The target was an HAD-IB family hydrolase from Clostridia.

Target sequence: MLSVVKNADFKSPEGFILQKSYALFDFDGTLRKGDSIVSLCLYAHRRKLCTTGQLLKGIAYAAGYGLHLCSAERAKAAALCWMKGRLVPEVEAFSMDFCLHVLAPQLYPEGLKALRQEQARGASVLLITASPSFYLEPLETMLGVEAVIGTRMNVDDRERYTGDICGDNCRGVQKPLRLAEYLAARGDRLDYDTSSAYGDSASDLNMLELCARQVGVNPKPKLRKALEGRKNAEIVHWAPPEKE

Starting binder sequence: MDNEFLEQIYEELLEEYKEEFKEFLKKKGMRYEDFMKEYEEKRKKGGPERKLAEKKFAKILYELGEFLEEEEKKK

A model of the two together, with the target as the first chain:
């Protein structure tokens, strides 16, 4: 006699996975003008965490990266060499100070409005960025962002930063991969049809294409061209906060 | 990659660290005013001249950083 077929045996595996509306934001160039790592290093110098020599070499490597003379990984390591050997809690305290006094005042007002509109419609907001996540994590509380998914930095077995990237730069194809990792750990799935993504460069296309609504923010030429003609894409132009 | 990143570096460096830059240029036999005039002119022209000017600027910053780190090693 064959085994009895029961209704409970026909459950879909997806019956236990929640589909959610997400709003995915790149950070640099999207929620604020420019790259936050430059602002971070300037602030670290003001706070005496970074020598003038370290700052200038880091800036030179960042310029070298922008001129295609070195890798992003090498430029980040040079820019963050002042972190080597510092304890995680020390860097966390500095990161909170940095977000409060530097990053939050620099956010595009229209970007913050868009972020709030996504929250108001019930979407979970994620920042997905090539920037090191350690100094952006305070924004989770400050902006009500569910998580910051960014480039990880190595911490040694004494809870000190090594100054090196852990794993891959969170850019391009790494953004969907890191998002998939995040969602799997939570048992969640992104609902394509009700999700939105915001970016400023062609390296954001892999992230943008995860969502039905695709927003180019002050898009660089290659991204602008890629979005033109897409029915569900839009281009916006956001301005920095006005100075008093 | 885009050149707005380099623009941010230039603007913030001049805002914050002008005197260190001036003194280093002086040590290399250069006048800040002449260097900045040439840089600004080539930056506005765009194209290959802009890229060369940006490379020269980045090289000078790197050399200054190297010099200052070498001074620290003597401690």
């Amino acid at each position: 006699m064959l085994s009895v077929v029961k209704n409970a045996d026909f459950k879909s595996p997806e019956g236990f996975i929640l589909q959610k509306s997400y709003a995915l934001f790149d950070f640099d160039g999207t929620l604020r003008k420019g790259d936050s790592i430059v602002s971070l290093c300037l602030y670290a110098h003001r706070r005496k965490l970074c020598t003038t020599g370290q700052l200038l070499k880091g800036i030179a490597y960042a310029a070298g990266y922008g001129l295609h003379l070195c890798s992003a990984e090498r430029a980040k390591a040079a820019a963050l060499c002042w972190m080597k050997g510092r304890l995680v809690p020390e860097v966390e305290a500095f990161s909170m100070d940095f977000c409060l006094h530097v990053l939050a005042p620099q956010l595009y007002p229209e970007g913050l409005k868009a972020l709030r509109q996504e929250q108001a419609r019930g979407a979970s907001v994620l920042l997905i960025t090539a920037s090191p996540s350690f100094y952006l994590e305070p924004l989770e509380t400050m902006l009500g962002v569910e998580a910051v998914i960014g480039t990880r930095m190595n911490v040694d077995d004494r809870e000190r930063y090594t100054g090196d990237i852990c794993g891959d730069n969170c850019r391009g194809v790494q953004k969907p991969l890191r998002l998939a990792e995040y969602l799997a750990a939570r048992g969640d799935r992104l609902d394509y049809d009700t999700s939105s993504a915001y970016g400023d460069s062609a390296s954001d296309l892999n992230m943008l294409e995860l969502c039905a609504r695709q927003v180019g923010v002050n898009p660089k030429p290659k991204l602008r061209k890629a979005l033109e003609g897409r029915k569900n894409a839009e281009i916006v132009h956001w301005a920095p906060p006005e100075k008093e | 990659m885009d050149n707005e990143f380099l623009e941010q570096i230039y603007e913030e460096l001049l805002e914050e660290y002008k005197e260190e830059f001036k003194e280093f240029l002086k040590k290399k036999g250069m006048r800040y005013e002449d260097f900045m005039k040439e840089y600004e002119e080539k930056r506005k022209k765009g194209g290959p001249e802009r890229k060369l000017a940006e490379k020269k600027f980045a090289k000078i910053l790197y050399e200054l950083g190297e010099f200052l780190e070498e001074e620290e090693k003597k401690k």

The structures and binding effects described here, however plausible, were computed rather than measured.

## Design 1: Y62D

Y62D, in binder helix 3, lowered predicted affinity relative to the starting design, the initial baseline. The tyrosine had rested against target K57, A60 and Y61, a surface probably too broad for a short, charged aspartate to cover. The variant could not be placed reliably.

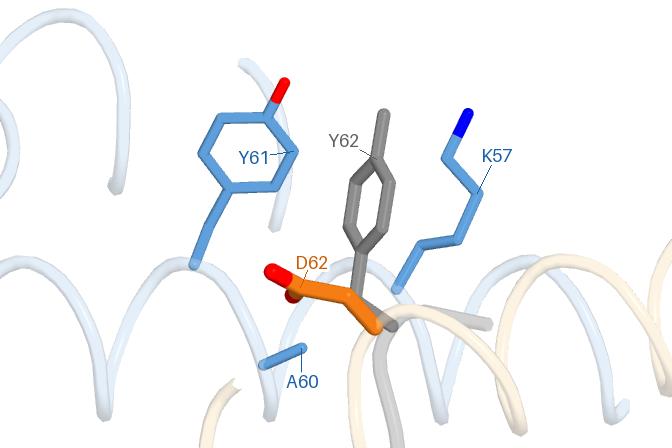
Y62D laid onto the earlier pose, with the old side chain gray, the new one orange and target K57, A60 and Y61 blue. Throughout, dashed lines are the polar contacts of just the one model drawn; the description keeps to bonds found in a majority of the models.

## Design 2: A58E

With A58E in helix 3, predicted affinity fell. The alanine had only grazed target A60 and A63. A larger, charged side chain may have fitted poorly beside these nonpolar residues, though there was no dependable pose to confirm it.

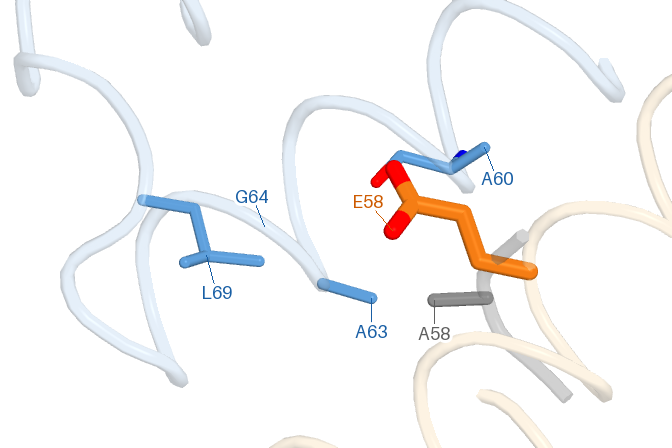
A58E beside target A60, A63, G64 and L69.

## Design 3: E69N and E72N

Combining E69N and E72N in helix 3 reduced predicted affinity. Binder E69 had touched target G53 and formed a salt bridge with K57, while binder E72 had met target T51. The asparagines removed both charge and reach, and the binding arrangement became uncertain.

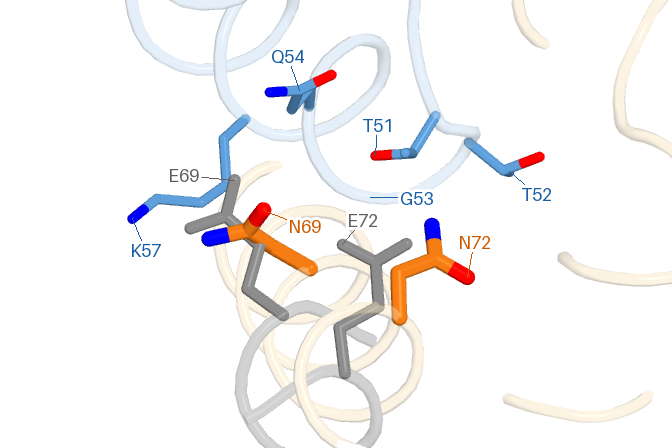
E69N and E72N laid onto the earlier pose, with target T51, T52, G53, Q54 and K57.

## Design 4: Q8K and E69N

Q8K in helix 1, paired with E69N, left predicted affinity about level, and neither was kept. Binder K8 lost the glutamine's contacts with target G34, D35 and V38. Binder N69 gave up the salt bridge to target K57 but hydrogen-bonded to T51. The bridge therefore seemed dispensable here, although contacts also shifted along helix 1 and may have compensated.

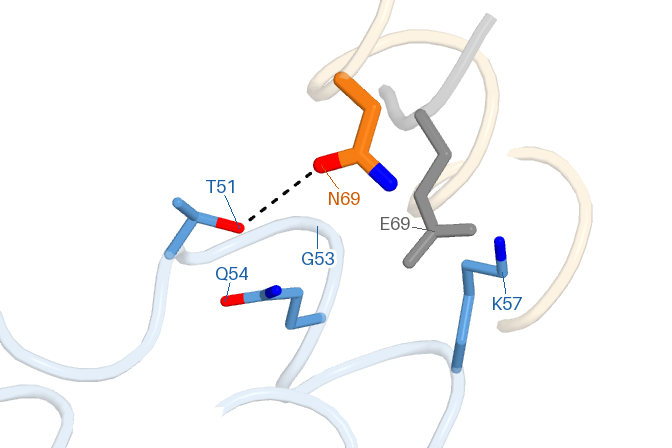
E69N with target T51, G53, Q54 and K57.

## Design 5: E12T and E72W

Predicted affinity dropped with E12T in helix 1 and E72W in helix 3. The glutamates had contacted target L42 and T51, respectively, and no trustworthy pose emerged for their replacements. Design 3 had also altered binder E72, hinting that it mattered, but neither design isolated it.

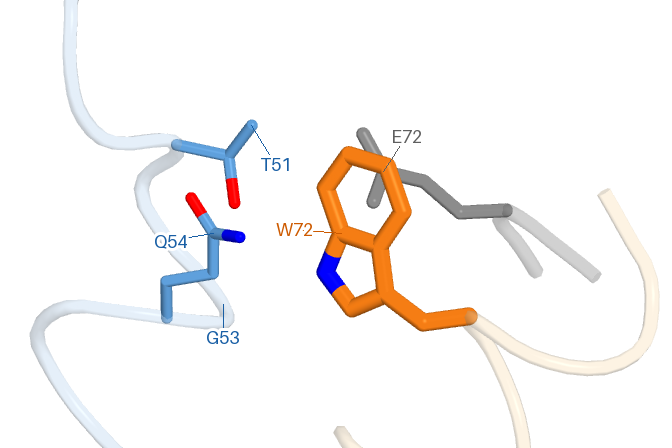
E72W near target T51, G53 and Q54.

## Design 6: Y17H

Y17H in helix 1 raised predicted affinity sharply and became the baseline. The tyrosine had lain against target L42, H45 and L55, hydrogen-bonding to H45; the histidine met T52 instead. The pose shifted, bringing binder L6, I9 and Y10 onto target V38, L42 and I59, respectively, while binder F5 left target D35 and A62, and binder L6 left target A63. The smaller ring may have let helix 1 settle better against these hydrophobic residues.

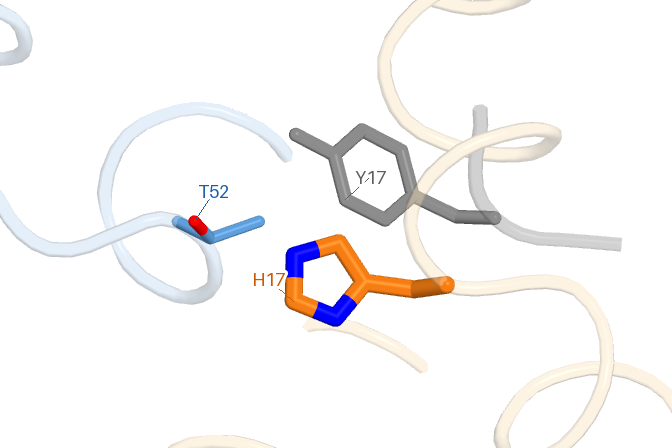
Y17H beside target T52, with the old binder laid onto the new pose.

## Design 7: Y10F

Against the new baseline, Y10F in helix 1 lowered predicted affinity. Only a hydroxyl was removed, yet the phenylalanine did not hold the tyrosine's contact with target I59. Losing that packing probably outweighed a new contact between binder K51 and target L67.

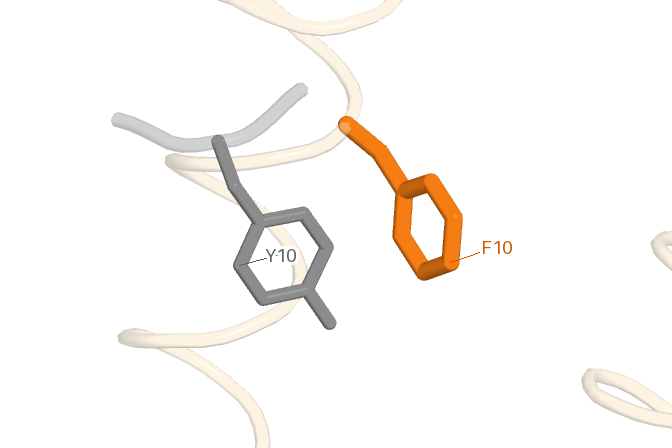
Y10F, with the old binder laid onto the new pose and no target residue close enough to draw.

## Design 8: Y62D

When Y62D was made on the H17 baseline, predicted affinity fell steeply. The aspartate formed a salt bridge with target K57, but the ring's packing against K57 and Y61 was gone. A charge pair was apparently a poor exchange for an aromatic face, which can cover both a lysine's hydrocarbon stem and a neighbouring ring.

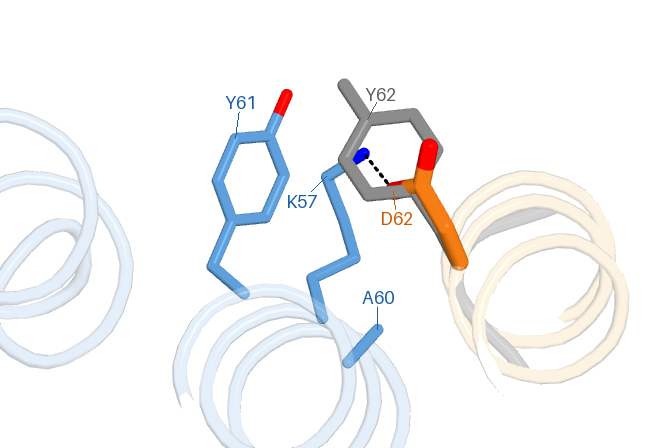
Y62D with target K57, A60 and Y61.

## Design 9: K55I and E66W

K55I and E66W, both in helix 3, brought a large fall in predicted affinity. Binder I55 kept the lysine's contact with target L69, and binder W66 lay against target K57, which the glutamate had only brushed. These contacts did not explain the fall; replacing two charges with partly exposed hydrophobic groups was one possible cost.

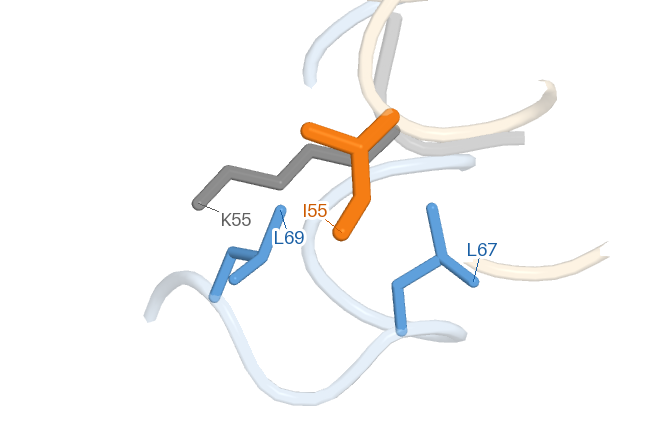
K55I beside target L67 and L69.

## Design 10: I9V and E54L

Predicted affinity fell markedly with I9V in helix 1 and E54L in helix 3. The valine, one carbon smaller, still reached target L42 but no longer I59, and binder L6 lost target V38. Binder L54 retained the contact with target L67. Looser helix 1 packing was a plausible cause, though the lost charge could also have contributed.

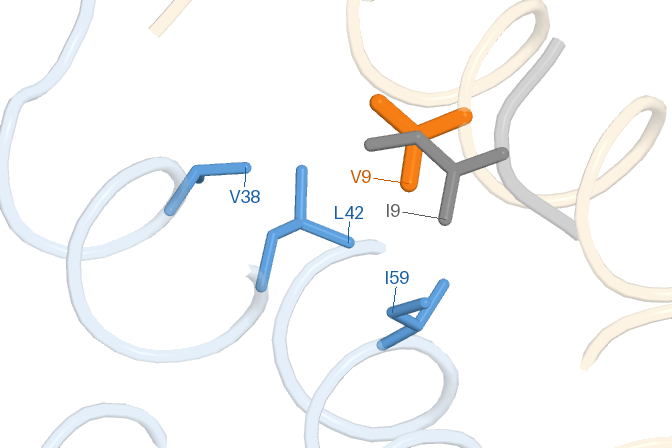
I9V with target V38, L42 and I59.

## Design 11: D2R and F5Y

D2R in the N-terminal loop and F5Y in helix 1 made little difference to predicted affinity, so the baseline stood. Binder position 2 had no lasting target contact in either form. Binder Y5 kept the phenylalanine's contact with target V38 and added L42, with no evident benefit.

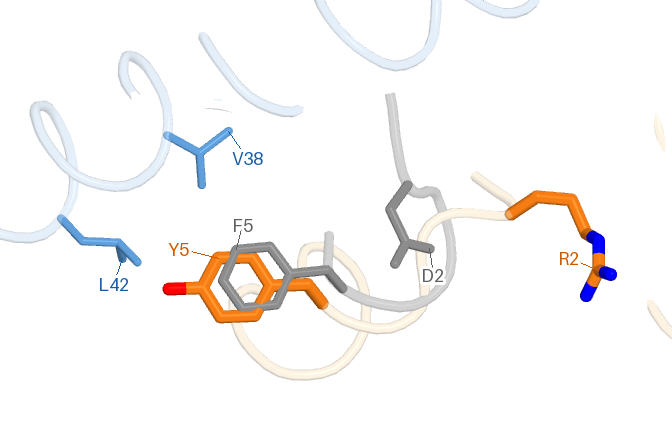
F5Y and D2R, with target V38 and L42.

## Design 12: L6I

Predicted affinity held steady with L6I in helix 1, which was not adopted. The leucine had sat against target V38, whereas the isoleucine only skimmed I59 and A62. Binder I9 also lost target I59, suggesting some latitude in how this patch was covered.

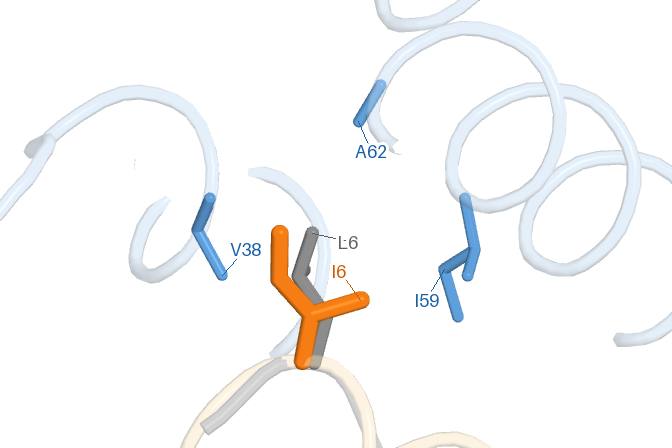
L6I near target V38, I59 and A62.

## Design 13: L13K and L61V

L13K in helix 1 and L61V in helix 3 sent predicted affinity far down. Binder L13 had contacted target L55 and L56, and the lysine kept only L55. Binder V61 settled against target L56 and A60, which the leucine had touched lightly. A charge beside the target's leucines seemed the likelier problem, but neither substitution was tested alone.

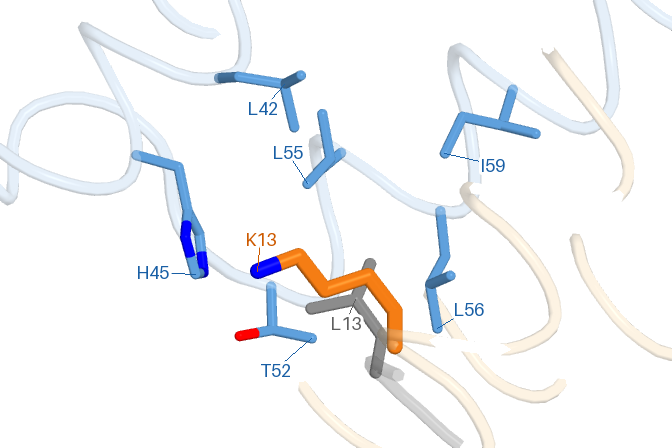
L13K among target L42, H45, T52, L55, L56 and I59.

## Design 14: F5E and Y10L

With F5E and Y10L in helix 1, predicted affinity rose, and both joined H17 in the baseline. Binder E5 gave up the phenylalanine's contact with target V38, while binder L10 preserved the contact with target I59 that F10 had lost. Leucine may have suited that aliphatic partner, and glutamate the solvent. Still, the contacts did not account for the rise, since binder I9 and L13 also lost target I59 and L56, respectively.

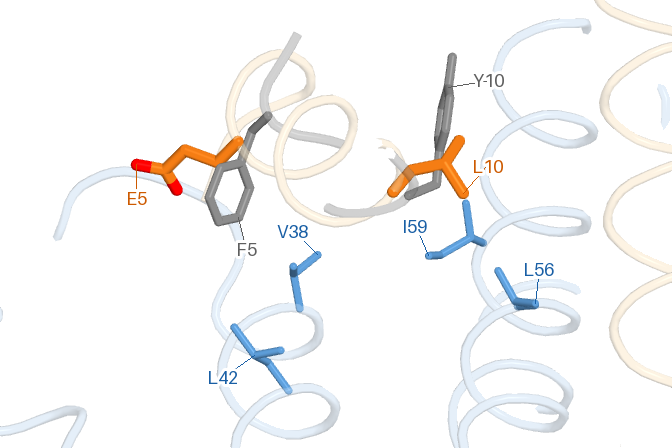
F5E and Y10L with target V38, L42, L56 and I59.

## Design 15: E4D and L6I

E4D and L6I in helix 1 left predicted affinity essentially unchanged and were not carried forward. Neither acidic residue at binder position 4 engaged the target steadily. Binder I6 kept target V38 and added I59, again suggesting that either leucine or isoleucine could serve.

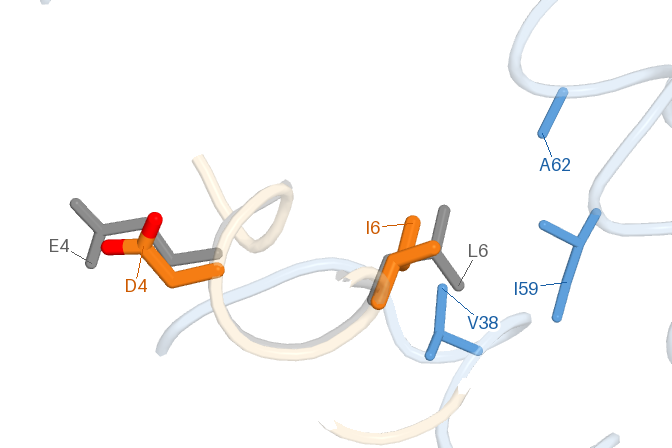
L6I and E4D, with target V38, I59 and A62.

## Design 16: E12M and L61Q

A fall in predicted affinity followed E12M in helix 1 and L61Q in helix 3. Binder position 12 made no consistent contact before or after. Binder Q61 pressed against target L56, I59 and A60, which the leucine had merely grazed, and hydrogen-bonded to the L56 backbone. Burying an amide among nonpolar groups may have cost more than that bond returned, though an exposed methionine could also have hurt.

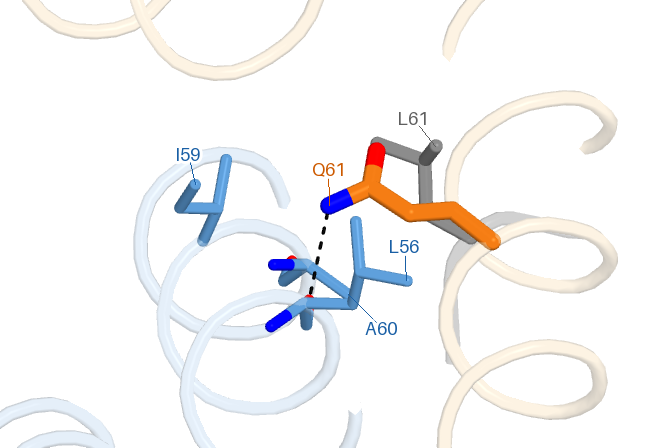
L61Q beside target L56, I59 and A60.

## Design 17: L68I and K75Q

L68I in helix 3 and K75Q at the C-terminus lowered predicted affinity greatly. Binder L68 had contacted target T52, but the isoleucine met K57; binder position 75 remained without a stable contact. Binder E54, K55 and Y62 lost target L67, L69 and K57, respectively, as other contacts formed along the helix. Isoleucine's branching near the backbone may have changed how helix 3 was seated.

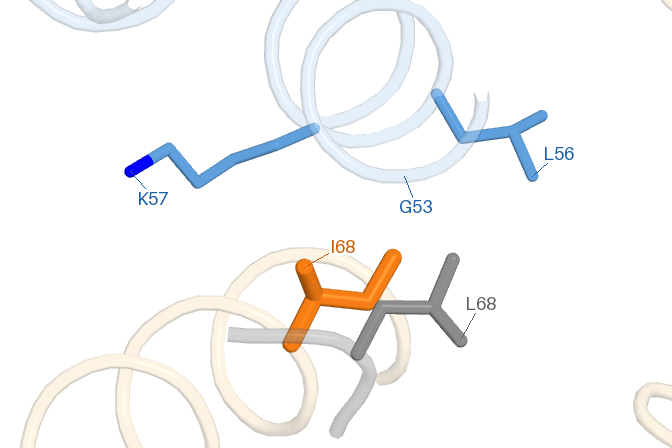
L68I near target G53, L56 and K57, with the old binder laid onto the new pose.

## The final design

Design 14 was the best overall. It carried F5E, Y10L and Y17H, with a confidently modelled interface and predicted affinity far above the start.

Final binder sequence: MDNEELEQILEELLEEHKEEFKEFLKKKGMRYEDFMKEYEEKRKKGGPERKLAEKKFAKILYELGEFLEEEEKKK

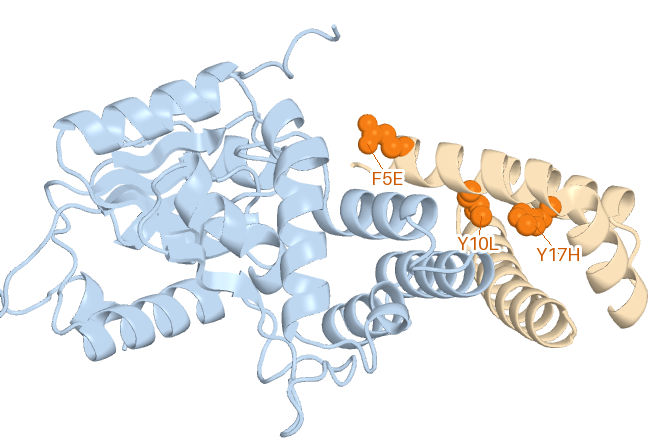
The final complex, with the target pale blue, the binder pale orange and side chains that differ from the start as orange spheres.

## What the predictions favored

On helix 1, the predictions favored a row of aliphatic side chains: binder L6, I9, L10 and L13 against target V38, L42, I59 and L55, respectively. Position 6 also accepted isoleucine, and position 5 needed no ring. Histidine in place of tyrosine at position 17, facing target T52, gave the only gain traceable to a single substitution.

On helix 3, they favored aromatic Y62 against target K57 and Y61, leucine at binder position 68 against target T52, and a small residue at binder position 58. Binder L64, never varied, covered target L56. Charged binder residues E54, K55, E66 and E69 completed the interface.

The clearest things to avoid were aspartate at binder position 62, glutamate at 58 and phenylalanine at 10. Paired substitutions argued more tentatively against shortening I9, charging position 13, making position 61 polar, putting isoleucine at 68, or trading the charged residues of helix 3 for hydrophobic ones. An added salt bridge or hydrogen bond did not ensure higher predicted affinity.